# Designing a nanobody against superoxide dismutase

The target is superoxide dismutase from Pseudomonadota.

Target sequence: MKLLCLDVPQPGARLEKYAPHIRDEVRHAWKLYKSGAMRDIYFRQDRPGVSIIAEFASVEEAREALAQFPLAKVGLIDWEIIPLGPFVNWEILFAPAETGRVGGA

Starting nanobody, numbered sequentially rather than by an antibody scheme: EVQLLESGGGLVQPGGSLRLSCAASGRPLSMFLVAWFRQAPGKERELVSEITVSGLIKYADSVKGRFTISRDNSKNTLYLQMNSLKPEDTAVYYCNADYLYGPDMAEYWGQGTLVTVSS

Here is the predicted structure of the unmutated complex.
């Protein structure tokens, strides 16, 4: 399944605690990229942080893999994990032209 | 480059209130882990309160329920509302801003503002 993963910086993330982990943090991201689990990674432009597009079998599996990031291991970040599915409303463009309401209010 | 300027310190009686301000220039404080620290004479500098870039807030146990940290992004200013002040709150209070991402990682400190709580 596809997932959107966002880092959540935690209280106590002082520069001196963060800086020693940066090389290993990037090395772990490279490992996930080579395995195909991480499809894309971007720096956010609205605040400091990353946006990861990942592929895992489940949210649980993603949480376990993301918890292995050095900054997460030491409690300096947490992860928000959002499972994604296809935009099924594209199908509306290929349905026969019919009248009627579909779902909802 | 960020510059931080604290204000609002002074002499106050026990049980009184003060509001500290930290005006930032150069870059938006919303891009930083922002915090208030304090240092009493002969003691180590200690964290009072902080706001992460994700908006999570933490207080030292000694100030919980009495102090409130806040940020006004439109004024690029960090605040510390201090209520029910005690003599043990006497210290120089420092504004701090840490940028934690990329090659531009850096910490910034204000010059400090003195708070004296005395009868």

All structures and binding effects described here come from computation, not measurement.

## CDR3 near target Arg14, Leu15 and Pro48

Step 1. Does Y99S, in CDR3, make the binder–target association less stable?

Result: No, predicted stability is about the same. Binder Tyr99 rests against target Pro48, whereas serine only grazes Pro48 and Leu15. The aromatic ring seems dispensable, but removing it brings no advantage, so Tyr99 stays.

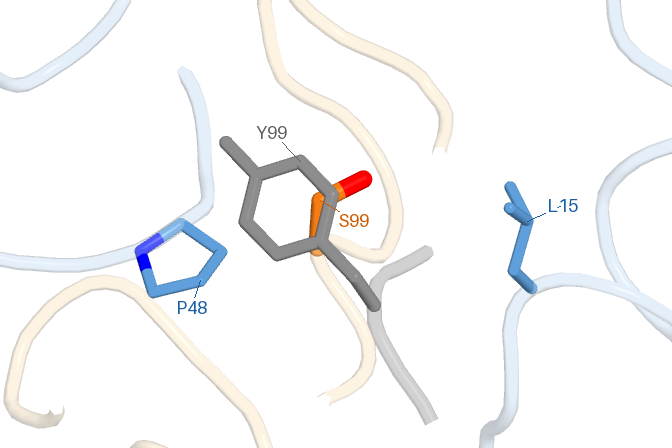
Y99S, with the old side chain in gray, the new one in orange, and target Leu15 and Pro48 in blue. In every panel, a dashed line is a polar contact in that particular model; the text follows the consensus of the predictions, so the two can differ.

Step 2. Is a version with the CDR3 mutations D98E and A106S a better binder than the best design so far?

Result: Yes, it is predicted to bind better. Binder Glu98 keeps aspartate's salt bridge to target Arg14 and hydrogen bond to the Leu15 backbone, and its longer side chain also packs against Arg14. Binder Ser106 makes no lasting contact. Neither mutation can be credited alone, and both are carried forward.

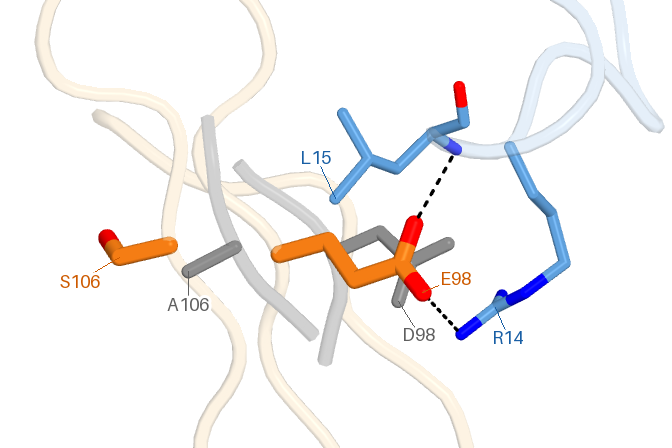
D98E and A106S, with target Arg14 and Leu15.

Step 3. After E98N, how well does this binder bind?

Result: About as well as before, by prediction. Neutral asparagine gives up the salt bridge but still lies against target Arg14 and bonds to the Leu15 backbone. This suggests that a negative charge is optional here. Glu98 stays in the binder.

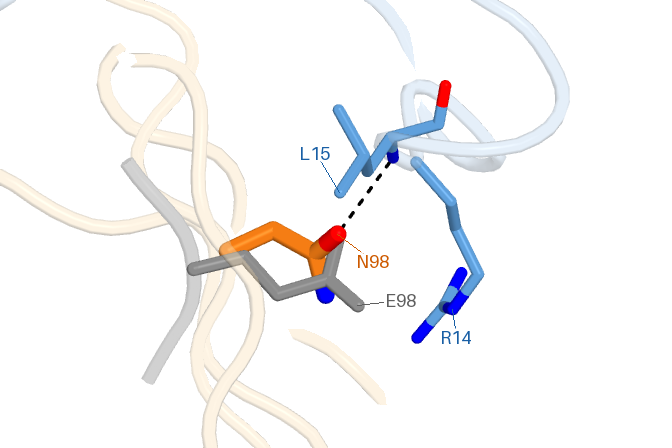
E98N beside target Arg14 and Leu15.

## The loops facing target Pro9, Phe43 and Pro48

Step 4. What would you expect from M31D in CDR1 together with V53M in CDR2?

Result: Expect much weaker binding. Binder Met31 and Val53 both lean on target Arg47 and Pro48, and Val53 also reaches target Pro9. The variant cannot be placed reliably on the target, so its contacts offer no explanation. Both mutations are dropped.

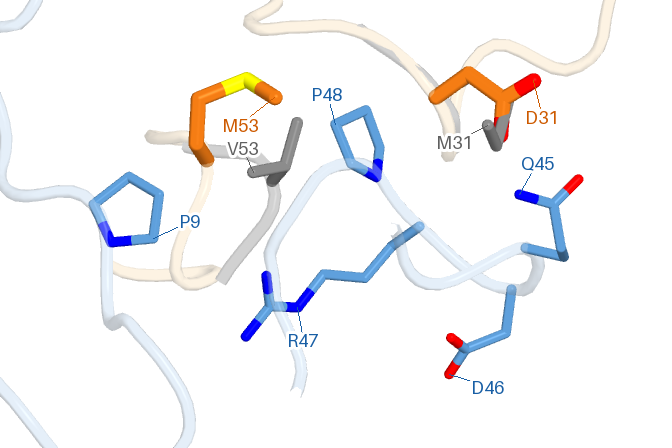
M31D and V53M laid onto the earlier design's pose, near target Pro9, Arg47 and Pro48.

Step 5. Relative to the best design so far, does V53M alone give a tighter or a looser binder?

Result: Looser, in the prediction. Methionine keeps target Pro9 and Pro48 but trades Arg47 for Tyr18, while binder Tyr99 loses its contact with target Pro48. The longer side chain may disturb neighboring packing in this particular design, which keeps Val53.

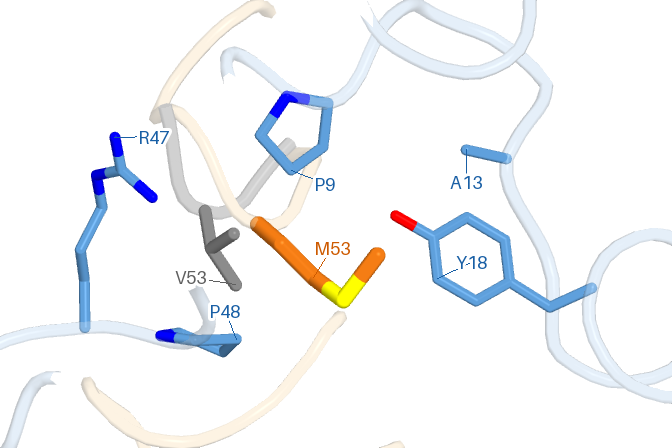
V53M among target Pro9, Tyr18, Arg47 and Pro48.

Step 6. Would you rate P28A in CDR1 plus L56K in CDR2 as positive, negative or null for affinity?

Result: Negative, as computed. Binder position 28 has no stable contact either way. Binder Leu56 covers target Gln10 and Pro11, whereas lysine reaches only Pro11, and nearby binder Thr52 and Ser54 also lose packing. A less snug CDR2 is plausible, though removing proline could also alter CDR1. Neither mutation is kept.

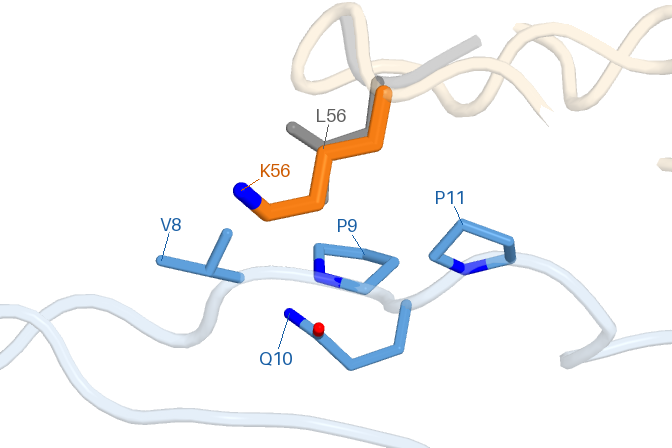
L56K beside target Val8, Pro9, Gln10 and Pro11.

Step 7. Does G102L, in CDR3, make the association less stable?

Result: No, modelled stability is about the same. Binder Gly102 merely brushes target Phe43, while leucine reaches target Ile22. The added hydrophobic contact yields no evident benefit, so glycine stays.

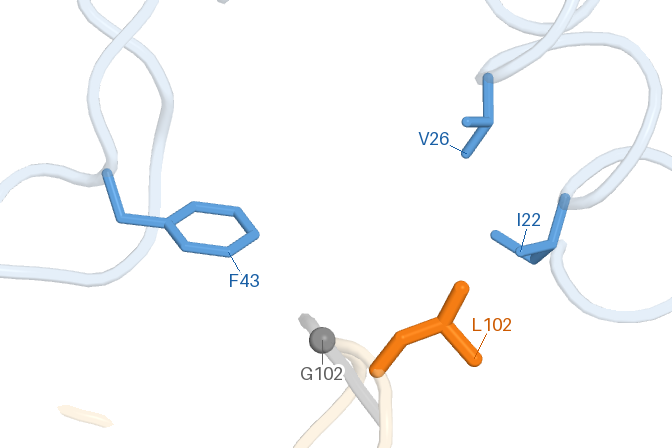
G102L near target Ile22, Val26 and Phe43.

Step 8. Is a version with S54F and K58I, both in CDR2, a better binder than the best design so far?

Result: No, it is predicted to be far poorer. Binder Ser54 sits against target Val8 and hydrogen-bonds to the Pro9 backbone, while binder Lys58 lies on target Pro11. Phenylalanine is bulky and has no hydroxyl, but the variant's placement is too uncertain to show what changes. The pair is discarded.

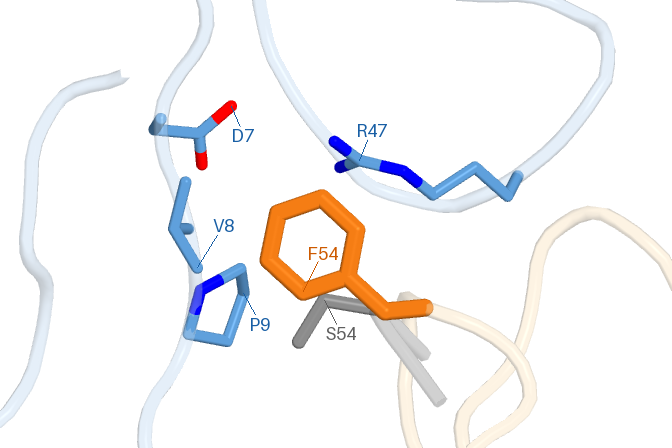
S54F near target Asp7, Val8, Pro9 and Arg47.

Step 9. After S54G alone, how well does the binder bind?

Result: Far less well, by prediction, and again without a dependable binding geometry. Glycine adds no bulk, so crowding is an unlikely cause. Losing serine's hydrogen bond to target Pro9, or making the loop more flexible, could explain the drop. The binder keeps Ser54.

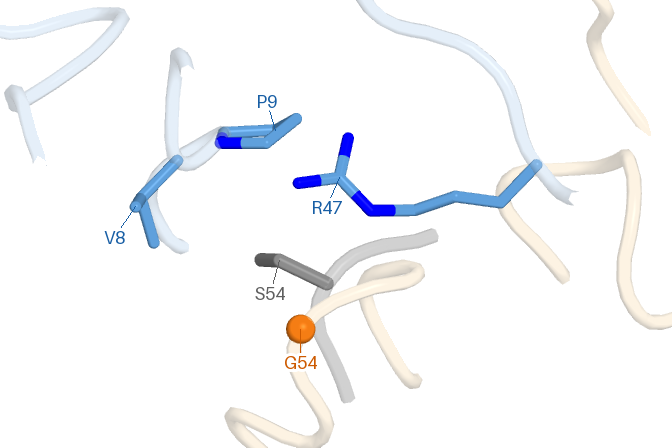
S54G near target Val8, Pro9 and Arg47.

## Around target Arg14 and Arg47

Step 10. What would you expect from L33A in CDR1 together with E98D in CDR3?

Result: Expect stronger binding. Binder Leu33 presses on target Arg14, whereas alanine only skims Ala13. Binder Asp98 keeps the salt bridge and backbone hydrogen bond, and binder Met105 and Glu107 gain packing on target Ala19 and Leu15, respectively. The smaller side chains may let CDR3 settle against this helix, and both are carried forward.

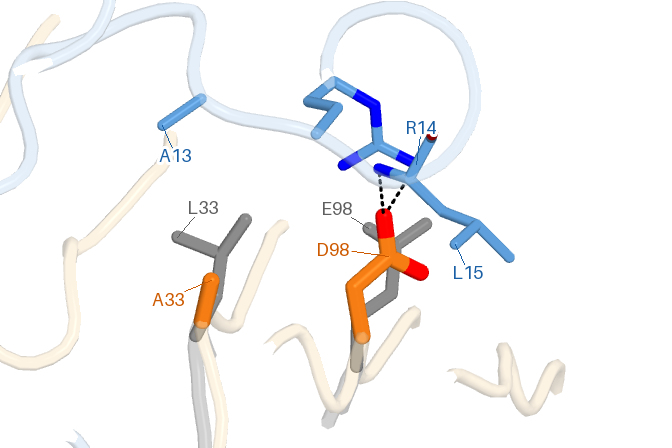
L33A and E98D, with target Ala13, Arg14 and Leu15.

Step 11. Is the S54E variant tighter or looser than the best design so far?

Result: Looser, as modelled. Glutamate still touches target Val8 and forms a salt bridge with Arg47, but it loses the Pro9 hydrogen bond and approaches the like charge of target Glu80. Those costs appear to outweigh the new bridge, so serine stays.

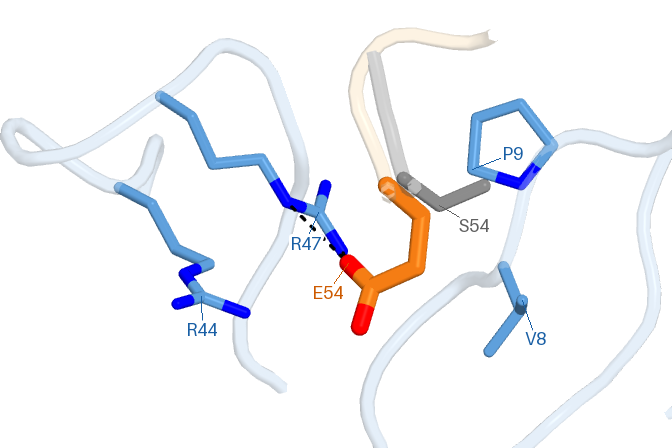
S54E near target Val8, Pro9, Arg44 and Arg47.

Step 12. Would you rate D98N as positive, negative or null for affinity?

Result: Positive, according to the prediction. Binder Asn98 holds the hydrogen bond to the target Leu15 backbone and packs against Arg14, although the salt bridge disappears, as does the bond from binder Asn96 to that arginine. One possible reason is that a neutral amide costs less to shield from water than a carboxylate. Asn98 is carried forward.

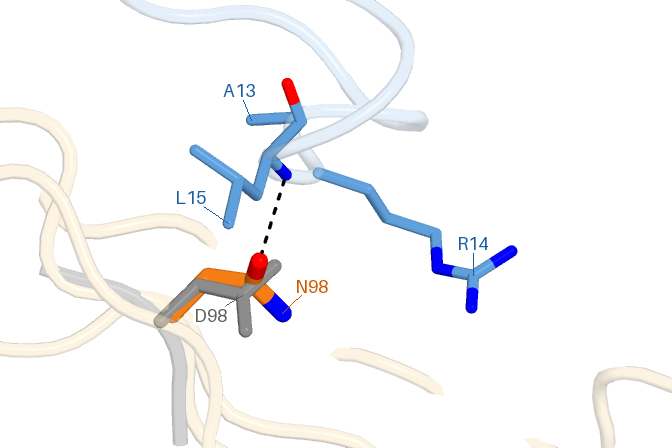
D98N beside target Ala13, Arg14 and Leu15.

Step 13. Does M31A, in CDR1, make the association less stable?

Result: No, computed stability is roughly unchanged. Alanine gives up most of methionine's contact with target Pro48, while binder Ser54 and Tyr101 gain packing on target Pro9, perhaps compensating. The binder retains Met31.

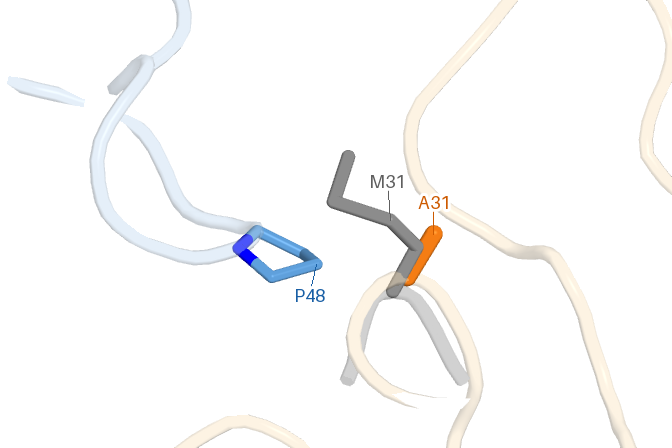
M31A beside target Pro48.

Step 14. Do S54R in CDR2 and G102S in CDR3 make a better binder than the best design so far?

Result: No, a poorer one is predicted. Binder Arg54 bridges to target Glu80 but sits near the positive Arg47 and loses the Pro9 hydrogen bond, mirroring glutamate. Binder Ser102, like glycine, hardly meets target Phe43. The contacts point toward position 54, though the pair does not isolate it. Neither mutation is kept.

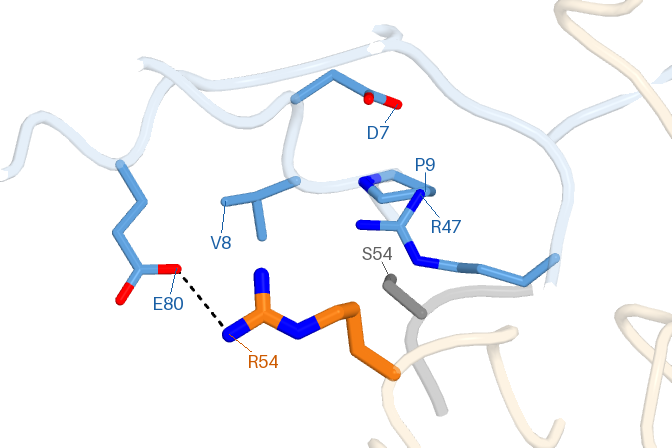
S54R near target Val8, Pro9, Arg47 and Glu80.

## The surface around target Tyr18 and Pro48

Step 15. After L100N, in CDR3, how well does the binder bind?

Result: Much less well, the prediction says. Binder Leu100 nestles against target Ala13, Arg14, Leu15 and Tyr18. Asparagine keeps most of these neighbors and even adds hydrogen bonds to the Ala13 and Arg14 backbone. Such bonds replace ones to water, and probably cannot repay the loss of leucine's nonpolar surface. Leucine stays.

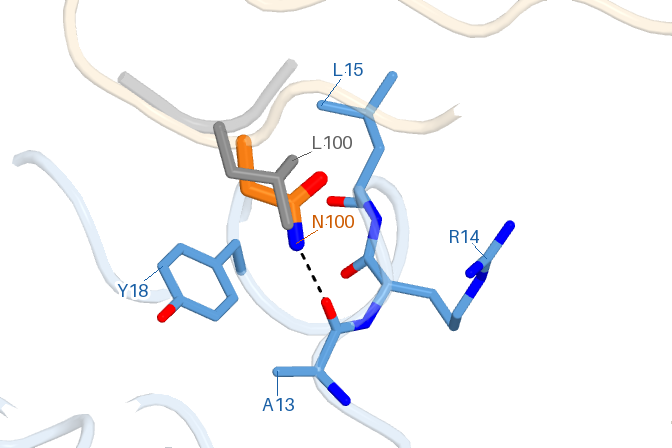
L100N among target Ala13, Arg14, Leu15 and Tyr18.

Step 16. What would you expect if V53M were applied to the best design so far?

Result: Expect stronger binding. Like valine, methionine rests on target Pro9 and Pro48, and binder Tyr101 now gains packing on target Asp7, Pro9 and Tyr18. Since step 5, where the same mutation is unfavorable, the binder has acquired Ala33 and Asn98, which may change how the loops accommodate methionine. Met53 is carried forward.

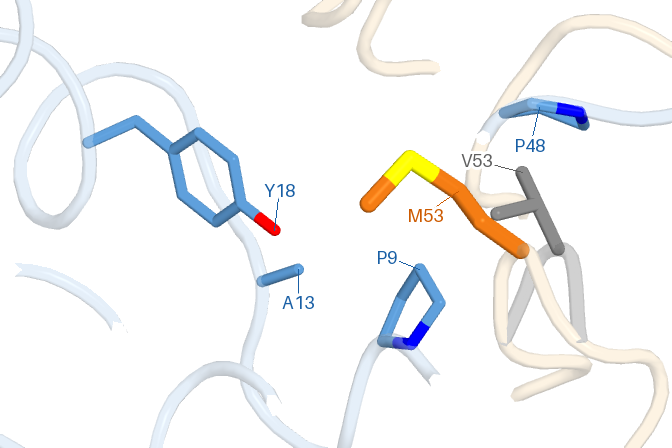
V53M among target Pro9, Ala13, Tyr18 and Pro48.

Step 17. With M31D in CDR1 and G55D in CDR2, is the binder tighter or looser?

Result: Neither; predicted affinity about matches the best design so far. Binder Met31 contacts target Arg47 and Pro48, whereas aspartate only grazes Pro48. Binder position 55 makes no lasting contact either way. Asp31 alongside Met53 is thus tolerated in this binder, unlike in step 4, but neither new mutation is adopted.

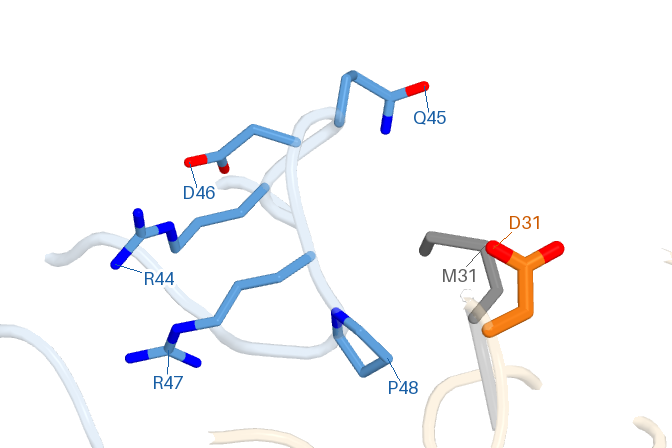
M31D beside the target loop from Arg44 to Pro48.

Step 18. Would you rate M53S in CDR2 plus L100A in CDR3 as positive, negative or null for affinity?

Result: Negative, as modelled. Binder Ser53 trades target Pro9 for Arg47, and binder Ala100 no longer reaches target Ala13 or Leu15. Binder Tyr101 also loses its hydrogen bond to target Asp7. Reduced hydrophobic packing at either site could be responsible, and both mutations are dropped.

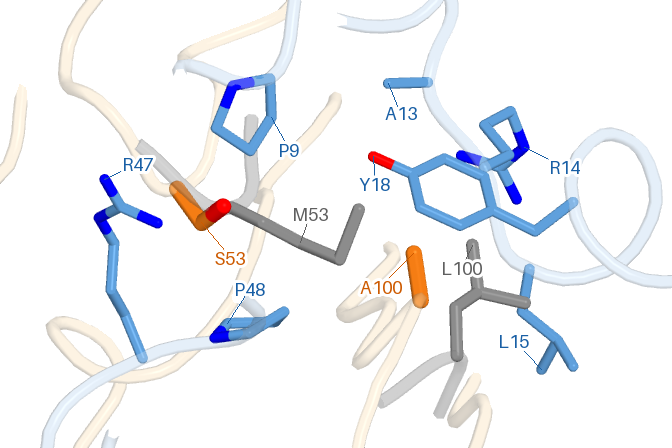
M53S and L100A, with target Pro9, Ala13, Leu15, Tyr18, Arg47 and Pro48.

## The whole interface

The best design overall carries L33A, V53M, D98N and A106S. It is predicted to bind far better than the starting nanobody, with a confidently modelled interface.

Final sequence: EVQLLESGGGLVQPGGSLRLSCAASGRPLSMFAVAWFRQAPGKERELVSEITMSGLIKYADSVKGRFTISRDNSKNTLYLQMNSLKPEDTAVYYCNANYLYGPDMSEYWGQGTLVTVSS

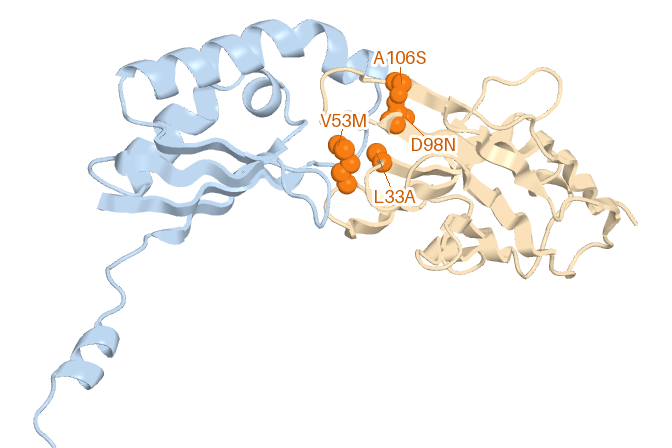
The final complex, with the target in pale blue, the binder in pale orange and the side chains that differ from the start as orange spheres.

The predictions favor a binder that combines nonpolar packing with well-placed hydrogen bonds to the target backbone. In CDR2, that means a small, polar serine at 54, bonding to target Pro9, and a hydrophobic residue at 53 against target Pro9 and Pro48. Whether valine or methionine suits 53 depends on the rest of the binder.

In CDR3, they favor leucine at 100 against target Ala13, Arg14, Leu15 and Tyr18, and a residue at 98 that bonds to the target Leu15 backbone, with neutral asparagine matching or beating the acids. Binder Tyr101 and Met105 supply further packing, though neither is varied. Binder Ala33 and Ser106 are supported only as members of pairs, while positions 31, 99 and 102 can tolerate change.

The predictions argue against replacing binder Ser54 with glycine or a charged or bulky residue, and against making Leu100 polar, even when the replacement offers a new salt bridge or hydrogen bond.